# Fitting a helical minibinder to a c-type cytochrome

How do you grip a surface that is part oily, part charged and part bare backbone? This site on a c-type cytochrome from Alloalcanivorax marinus mixes hydrophobic side chains, acidic groups and glycine-containing loops. A binder, here a 66-residue helical one, must make up for the water it displaces from each.

Target sequence, possibly one domain of the protein: MARALPDTLPALTADADTLDRGRDLYNDNCGICHGFSALGGGVVPDLRYLDEQGHQAFPAIVAGLYADKGMPSFAGDLSLEQVKAIHKYLIKRTGDLRRELQSAP

Starting binder: SHAERQLEVAEKVVRFMLQNPVPREAVLAVRFNALEFLRRARERGDEEAIRRYREMLRQLRERFGV

A model of the two together, with the target as the first chain:
């Protein structure tokens, strides 16, 4: 299924330390389903393609908005600050993919 | 440690899948990534992690046929 990257992304204002923490938190908490370094797990949503509504709802999604679709709640496992760091990492990863696709031979 | 946290989350996810209806695609993704985490546990010689990932993979295979 081909899916367009979102036309706009939330502004990314994060230093390297925050992005490193977000990467580690993502791999530790999300990677089992969504793939290490947000490379996808083959068949579940590749979070680099998260759309505008997904970005707006990101904390709610992590807190269990889609539990009935198979994504368990992490509300008891992750603080809001940790969720924000993960989110910033995913915004970076979408930007990385956009640049990669624009440069691909 | 990251390895301990990754194990804890993997077990939380697998437990959720064993107890709830989930899309087969999610089960396949977890199996795929658990195999990668198992490979890393073997590389570092972490016998407890090896045992726990192998048990998770066995449970998924038994419950879902994967």
């Amino acid at each position: 299924m081909a899916r367009a990257l979102p036309d706009t992304l939330p502004a990314l204002t994060a230093d390297a330390d925050t992005l490193d923490r977000g990467r580690d938190l993502y791999n530790d908490n999300c990677g089992i389903c969504h793939g290490f370094s947000a490379l996808g797990g083959g068949v579940v949503p590749d979070l680099r393609y998260l759309d505008e509504q997904g970005h707006q709802a990101f904390p709610a999604i992590v807190a269990g908005l889609y539990a009935d679709k198979g994504m368990p709640s992490f509300a008891g496992d992750l603080s809001l600050e940790q969720v924000k760091a993960i989110h910033k990492y995913l915004i970076k990863r979408t930007g990385d993919l956009r640049r990669e696709l624009q440069s691909a031979p | 440690s990251h390895a301990e946290r990754q194990l804890e989350v993997a077990e939380k996810v697998v437990r959720f899948m064993l107890q709830n209806p989930v899309p087969r695609e999610a089960v396949l993704a977890v199996r795929f990534n658990a195999l990668e985490f198992l490979r890393r546990a073997r590389e570092r010689g972490d016998e407890e992690a090896i045992r726990r990932y192998r048990e998770m993979l066995r449970q998924l295979r038994e419950r879902f046929g994967v």

All structures and binding effects here are computed predictions, with no measurements behind them. Every swap is in the binder, and each trial builds on the best design so far. The starting design has no reliably predicted placement on the target.

## The faces of binder helices 1 and 2

Trial 1 makes the swap F37Y, and its predicted binding roughly matches that of the starting design. Tyrosine adds a hydroxyl to this ring on helix 2. Neither version settles into a trustworthy pose, so there are no contacts to compare.

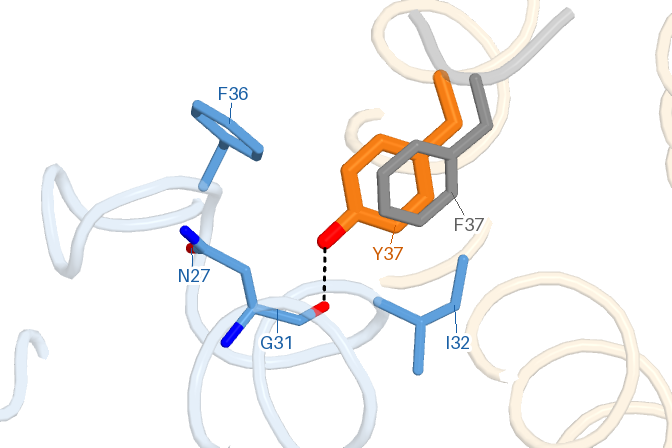
F37Y near target I32 and F36, with the old side chain gray, the new one orange and target residues blue. These views use one predicted model apiece and draw its polar contacts as dashes; the text follows the consensus of the predictions, so the two can differ.

For trial 2, consider H2Y. Relative to the best design so far, predicted affinity is lowered. A larger ring now sits near the start of helix 1, but with the placement still uncertain, the cause is unknown.

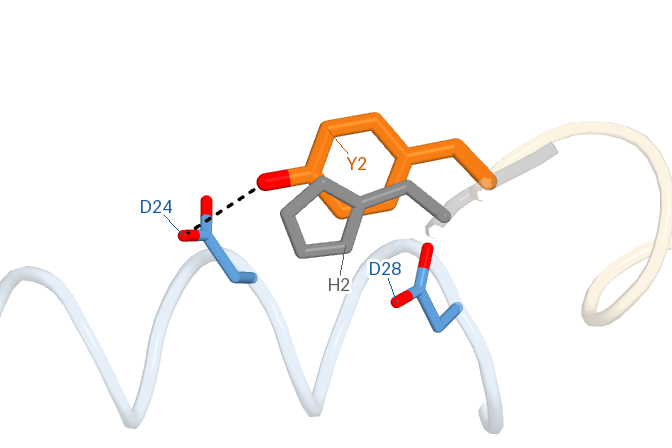
H2Y with target D24 and D28.

In silico, trial 3's E25I variant has about the same affinity as the best design so far. Trading an acid for a branched hydrocarbon on helix 2 is a big chemical change, yet the docking stays unresolved.

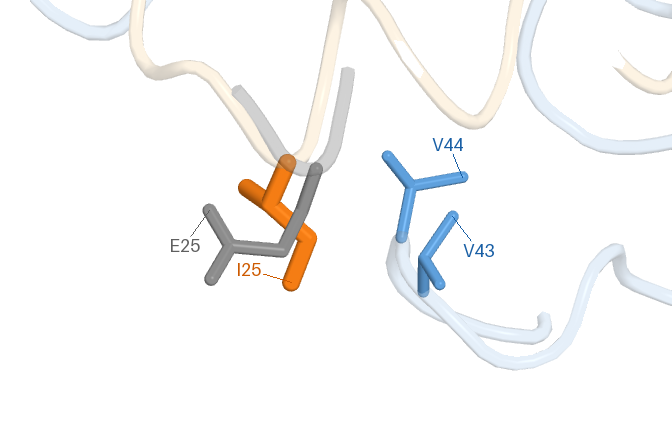
E25I with target V43 and V44.

Trial 4 is A10V, and the predicted call is no real difference. The extra bulk on helix 1 does not help the binder find a definite position.

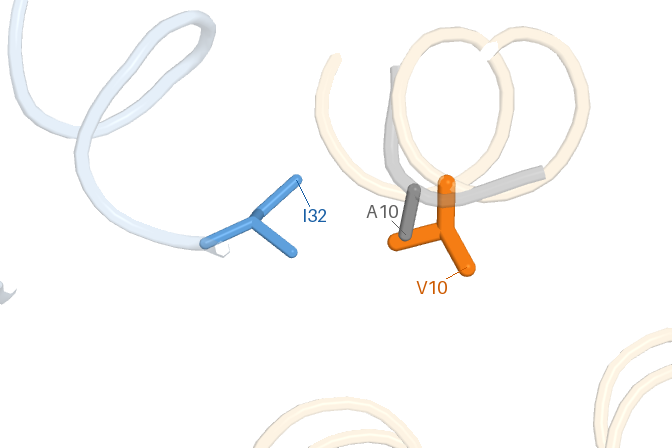
A10V with target I32.

Trial 5 is the mutant V9Y+K12Y+E25V, and its predicted binding is diminished. It puts two aromatic rings on helix 1 and removes a charge from each of the first two helices, without yielding a dependable pose. We cannot single out one swap, and the starting design stays.

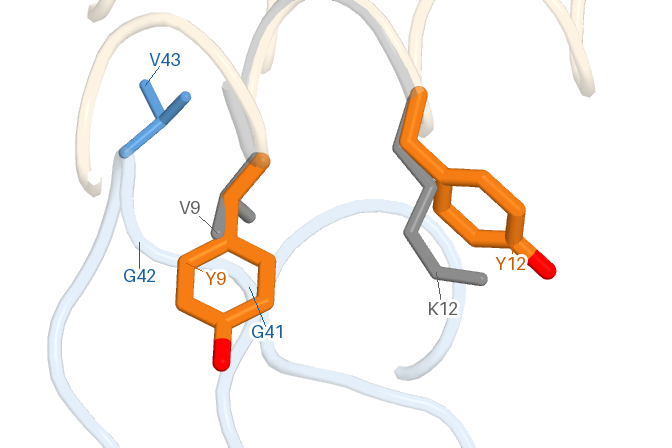
V9Y and K12Y with target G41, G42 and V43, the old binder laid onto the new pose.

## Around the target's I32 and F36

Trial 6 makes the swap F37I, which is predicted to outperform the best design so far. A credible pose appears, with binder I37 resting against target F36. The smaller hydrophobic side chain may let helix 2 settle, though there is no reliable earlier pose to check this against. F37I carries forward.

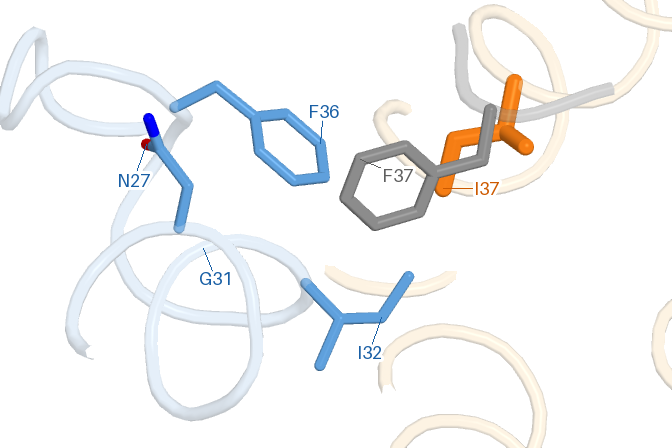
F37I with target N27, G31, I32 and F36.

For trial 7, consider F16M+E25Q+N33L. Predicted affinity is lowered sharply, and the pose becomes uncertain again. Beforehand, binder F16 on helix 1 lies against target G70 and P72, and binder E25 touches target V43. Binder N33, on helix 2, packs against target I32 and F36 while hydrogen-bonding to the backbone of target G31 and I32. Leucine's side chain cannot make those bonds, which is one plausible cause among three simultaneous changes.

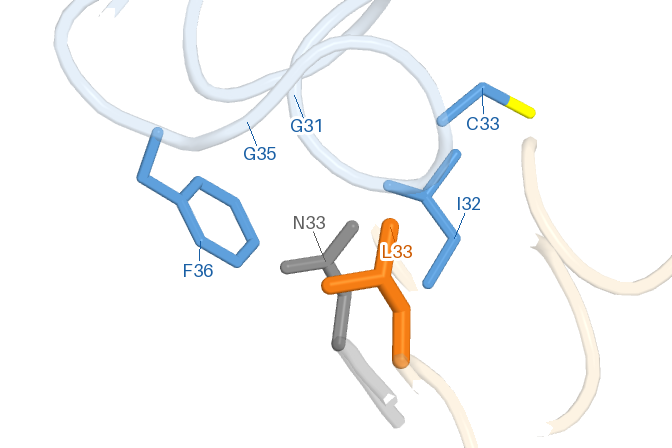
N33L with target G31, I32, C33 and F36.

## The target's D28 and the neighboring hydrophobic patch

In silico, trial 8's Q6R+V27I+A34M variant improves in affinity over the best design so far. On helix 1, binder Q6 has a hydrogen bond to target D28; arginine turns this into a salt bridge and also reaches target N27. On helix 2, M34 packs against target I32, which alanine only grazes, while position 27 has no lasting target contact either way. The charge pair is an attractive explanation, but this trial alone cannot assign credit. All three swaps carry forward.

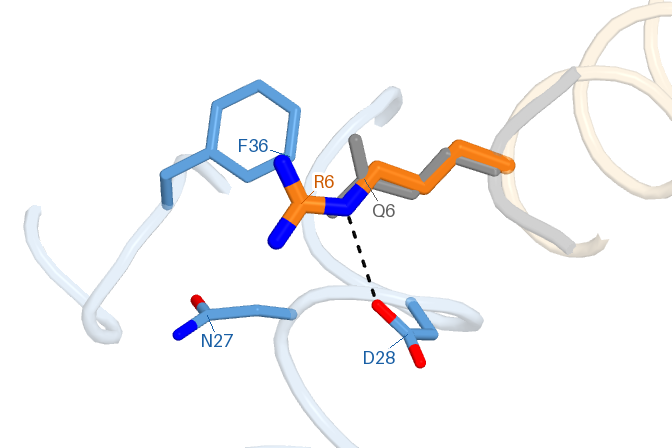
Q6R with target N27, D28 and F36.

Trial 9 is I37F, and the predicted call is better, so phenylalanine returns and is kept. Binder I37 contacts only target F36, whereas the ring spans target I32 and F36. That broader coverage seems to outweigh lost contacts with target C33 and G31. Notice that trial 6 favors the opposite swap: the preferred side chain here depends on the rest of the binder.

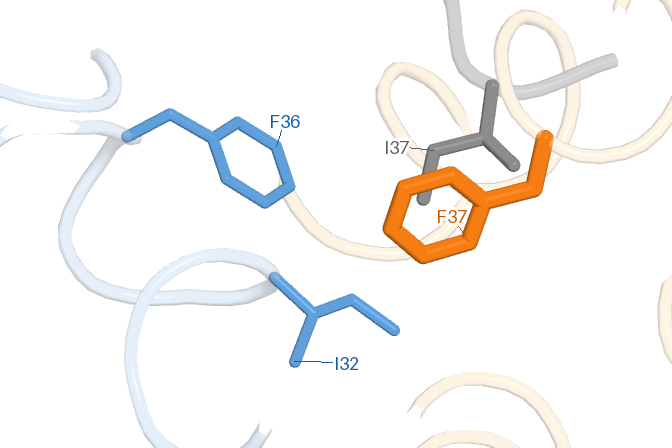
I37F with target I32 and F36.

Trial 10 is the mutant R6Q, and predicted binding is greatly diminished. Glutamine still hydrogen-bonds to target D28, but the salt bridge is gone. Binder N33 and F37 also lose touch with target F36, and a few new contacts elsewhere do not compensate. This isolates one swap from trial 8 and suggests that a neutral hydrogen bond is a poor substitute for a positive charge beside this acid.

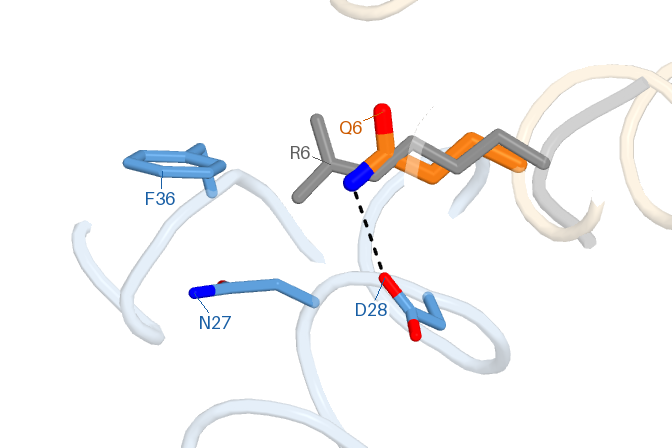
R6Q with target N27, D28 and F36.

## The target's stretch from A67 to D77, and nearby C33

Trial 11 makes the swaps K12Y+M34L, which are predicted to underperform the best design so far by a wide margin. Binder K12 does three jobs: it packs along target F74, hydrogen-bonds to the backbone of target S73 and forms a salt bridge with target D77. Tyrosine keeps the first two and adds target P72, but cannot supply the charge. Binder R5 loses its own bridge to target D77 too. Position 34 only brushes target I32 with either residue, so the lost charge pairs are the likelier cause, though M34L is not cleared.

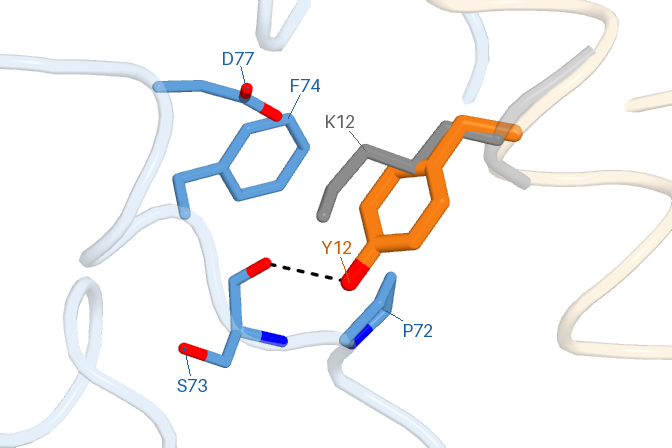
K12Y with target P72, S73, F74 and D77.

For trial 12, consider K12E. Predicted affinity is lowered steeply, and no convincing pose remains. Glutamate puts a negative charge where lysine pairs with target D77, probably turning attraction into repulsion. Read alongside trial 11, this argues for a positive charge at binder position 12.

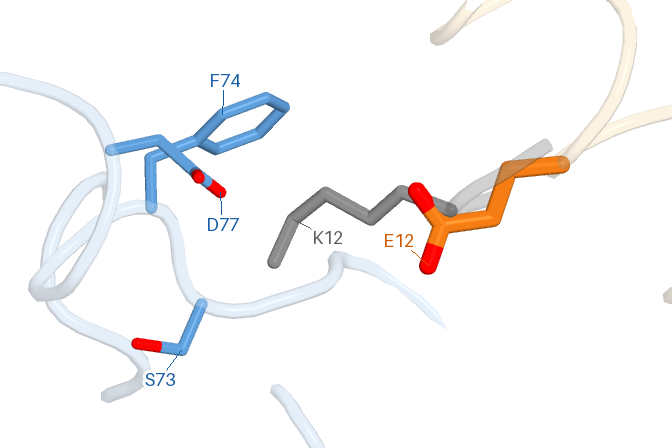
K12E with target S73, F74 and D77.

In silico, trial 13's V30R variant declines in affinity relative to the best design so far. Binder V30, on helix 2, sits against target I32. Arginine contacts target C33 instead and finds no salt bridge, while several helix 1 contacts shift. A long, charged side chain probably suits this nonpolar spot less well than a compact hydrophobic one.

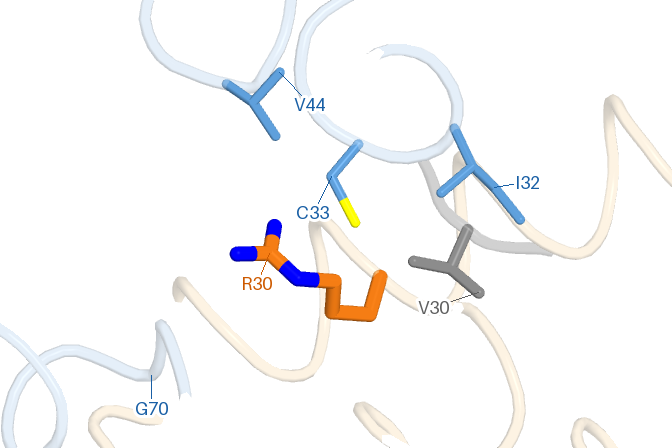
V30R with target I32, C33, V44 and G70.

Trial 14 is R5K+F16Y, and the predicted call is much worse. On helix 1, binder R5 hydrogen-bonds to target N29 and forms a salt bridge with target D77; the shorter lysine only touches target D28. Binder F16 covers target A67, G70, M71 and P72. Tyrosine gains a backbone hydrogen bond to target A67 but gives up packing against target A67 and M71. Binder N33 and F37 also lose target F36. Both swaps look conservative, yet both shed contacts, and either could be responsible.

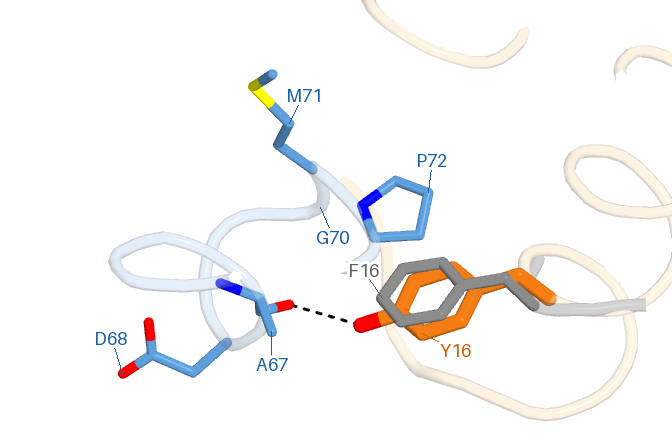
F16Y with target A67, D68, G70, M71 and P72.

## The target's glycine-rich loop and the center of the site

Trial 15 is the mutant A29K, and predicted binding is enhanced. Binder A29, on helix 2, hardly reaches target I32 and C33. Lysine extends to hydrogen-bond with the backbone of target G41, a natural pairing because glycine leaves its carbonyl accessible. Binder P23 also gains packing against target V43, and binder E25 bonds to that residue's backbone, suggesting the whole edge sits more snugly. A29K carries forward.

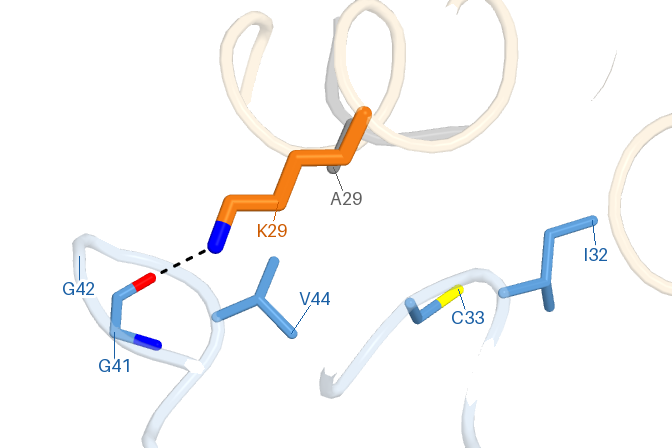
A29K with target I32, C33, G41, G42 and V44.

Trial 16 makes the swaps V13I+A26L+I50A, and predicted binding about matches the best design so far. Binder positions 13 and 26 go from glancing contacts to real packing, I13 against target C33 and P72, and L26 against target C33 and V44. Position 50, on helix 3, stays off the target. Meanwhile, binder V9 loses target F74 and binder E25 loses its hydrogen bond. Gains and losses may cancel, and the swaps are not kept.

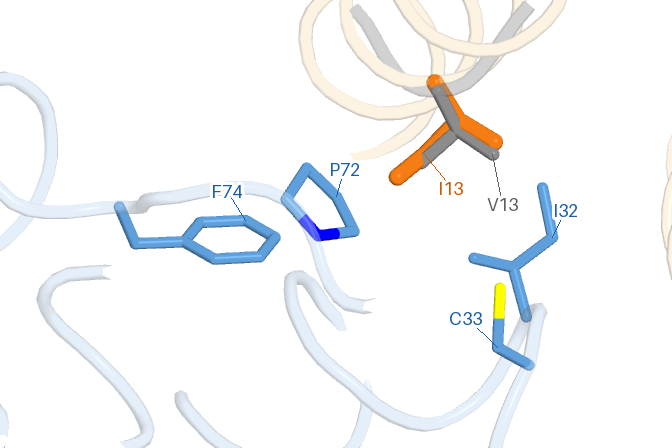
V13I with target I32, C33, P72 and F74.

For trial 17, consider F16L+N33F+F37W. Predicted affinity is lowered drastically, and the binder's placement becomes unreliable. The swaps remove the ring lying on target A67, G70 and P72, eliminate the amide bonded to the backbone of target I32, and enlarge the ring covering target I32 and F36. Crowding or the lost bond could be at fault. As in trial 7, binder F16 and N33 change together, so their roles remain entangled.

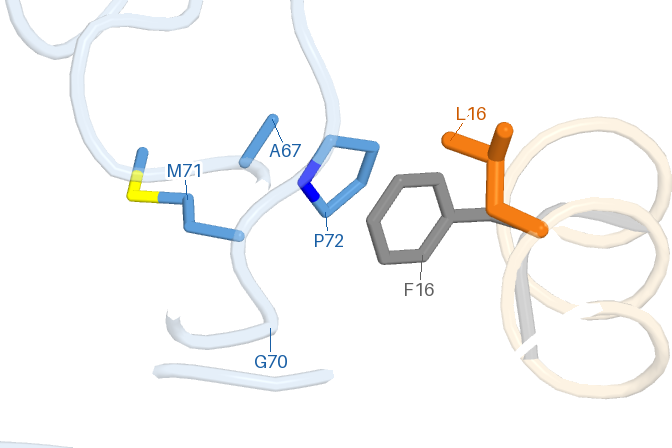
F16L with target A67, G70, M71 and P72, the variant laid onto the earlier design's pose.

## The rims of the interface

In silico, trial 18's H2N+E4R variant improves in affinity over the best design so far, and both swaps carry forward. Binder H2 touches target D24 and hydrogen-bonds to target D28, while asparagine only skims the latter. Position 4 holds no target contact before or after, and binder V22 picks up target G70. These contacts do not readily explain the gain. A more positive helix 1 near the target's acids might help, but that is conjecture.

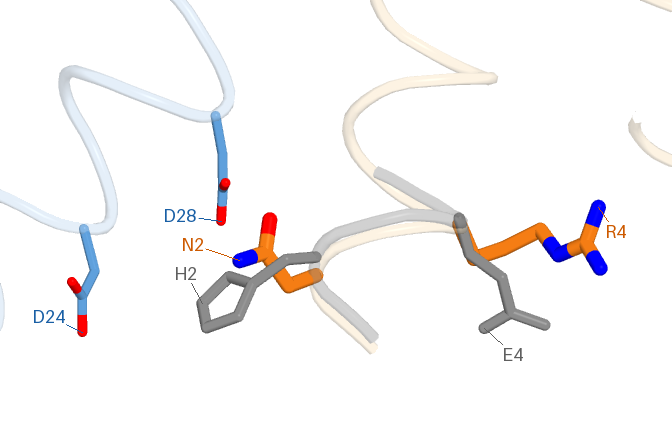
H2N+E4R with target D24 and D28.

Trial 19 is P23S, and the predicted call is worse. Binder P23, in the loop between helices 1 and 2, packs against target V43, which serine scarcely meets. Binder V22 loses target G70, binder V9 loses target F74, and the bridge from binder R5 to target D77 breaks. Proline's rigidity may help hold the helices in register.

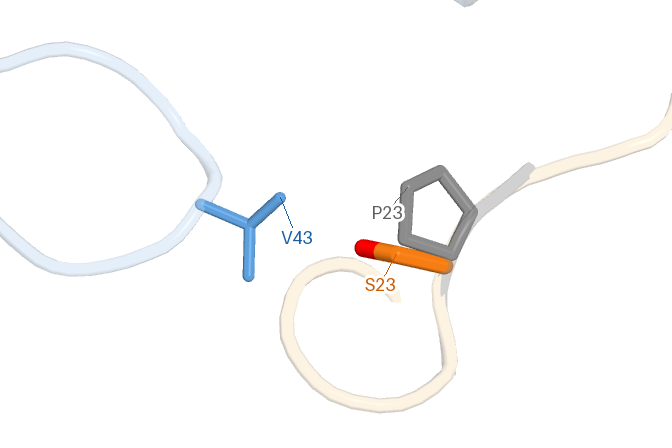
P23S with target V43.

## The whole interface

The best design overall comes from trial 18 and differs from the start by H2N+E4R+Q6R+V27I+A29K+A34M. It is predicted to bind far better than the start, with a well-defined interface.

Final binder: SNARRRLEVAEKVVRFMLQNPVPREAILKVRFNMLEFLRRARERGDEEAIRRYREMLRQLRERFGV

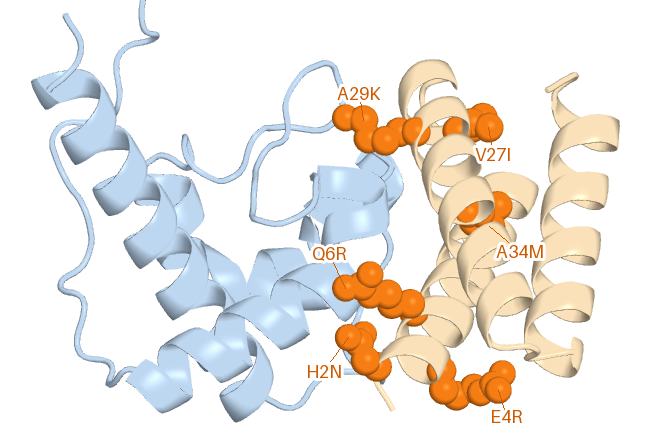
The final complex, with the target pale blue, the binder pale orange and side chains that differ from the start as orange spheres.

The predictions favor positive charges on binder helix 1 facing the target's acids: R6 against target D28, and R5 and K12 against target D77. Single swaps support R6 and K12, while the evidence for R5 is less direct.

They also favor fitted hydrophobic contacts: binder V30 on target I32, binder F37 across target I32 and F36, binder P23 on target V43, and binder F16 on target A67, G70 and P72. Binder V9 adds packing on target F74. Exposed target backbone suits polar side chains, with binder K29 reaching target G41, binder E25 reaching target V43 and binder N33 reaching target I32. The cases for F16 and N33 rest on combined swaps, and those for V9 and E25 mainly on their contacts.

On these predictions, avoid glutamine at binder position 6, an acid at 12, arginine at 30 and serine at 23, and be wary of replacing F16 and N33. Extra hydrophobic bulk brings no automatic gain, so judge each new contact alongside those it disturbs.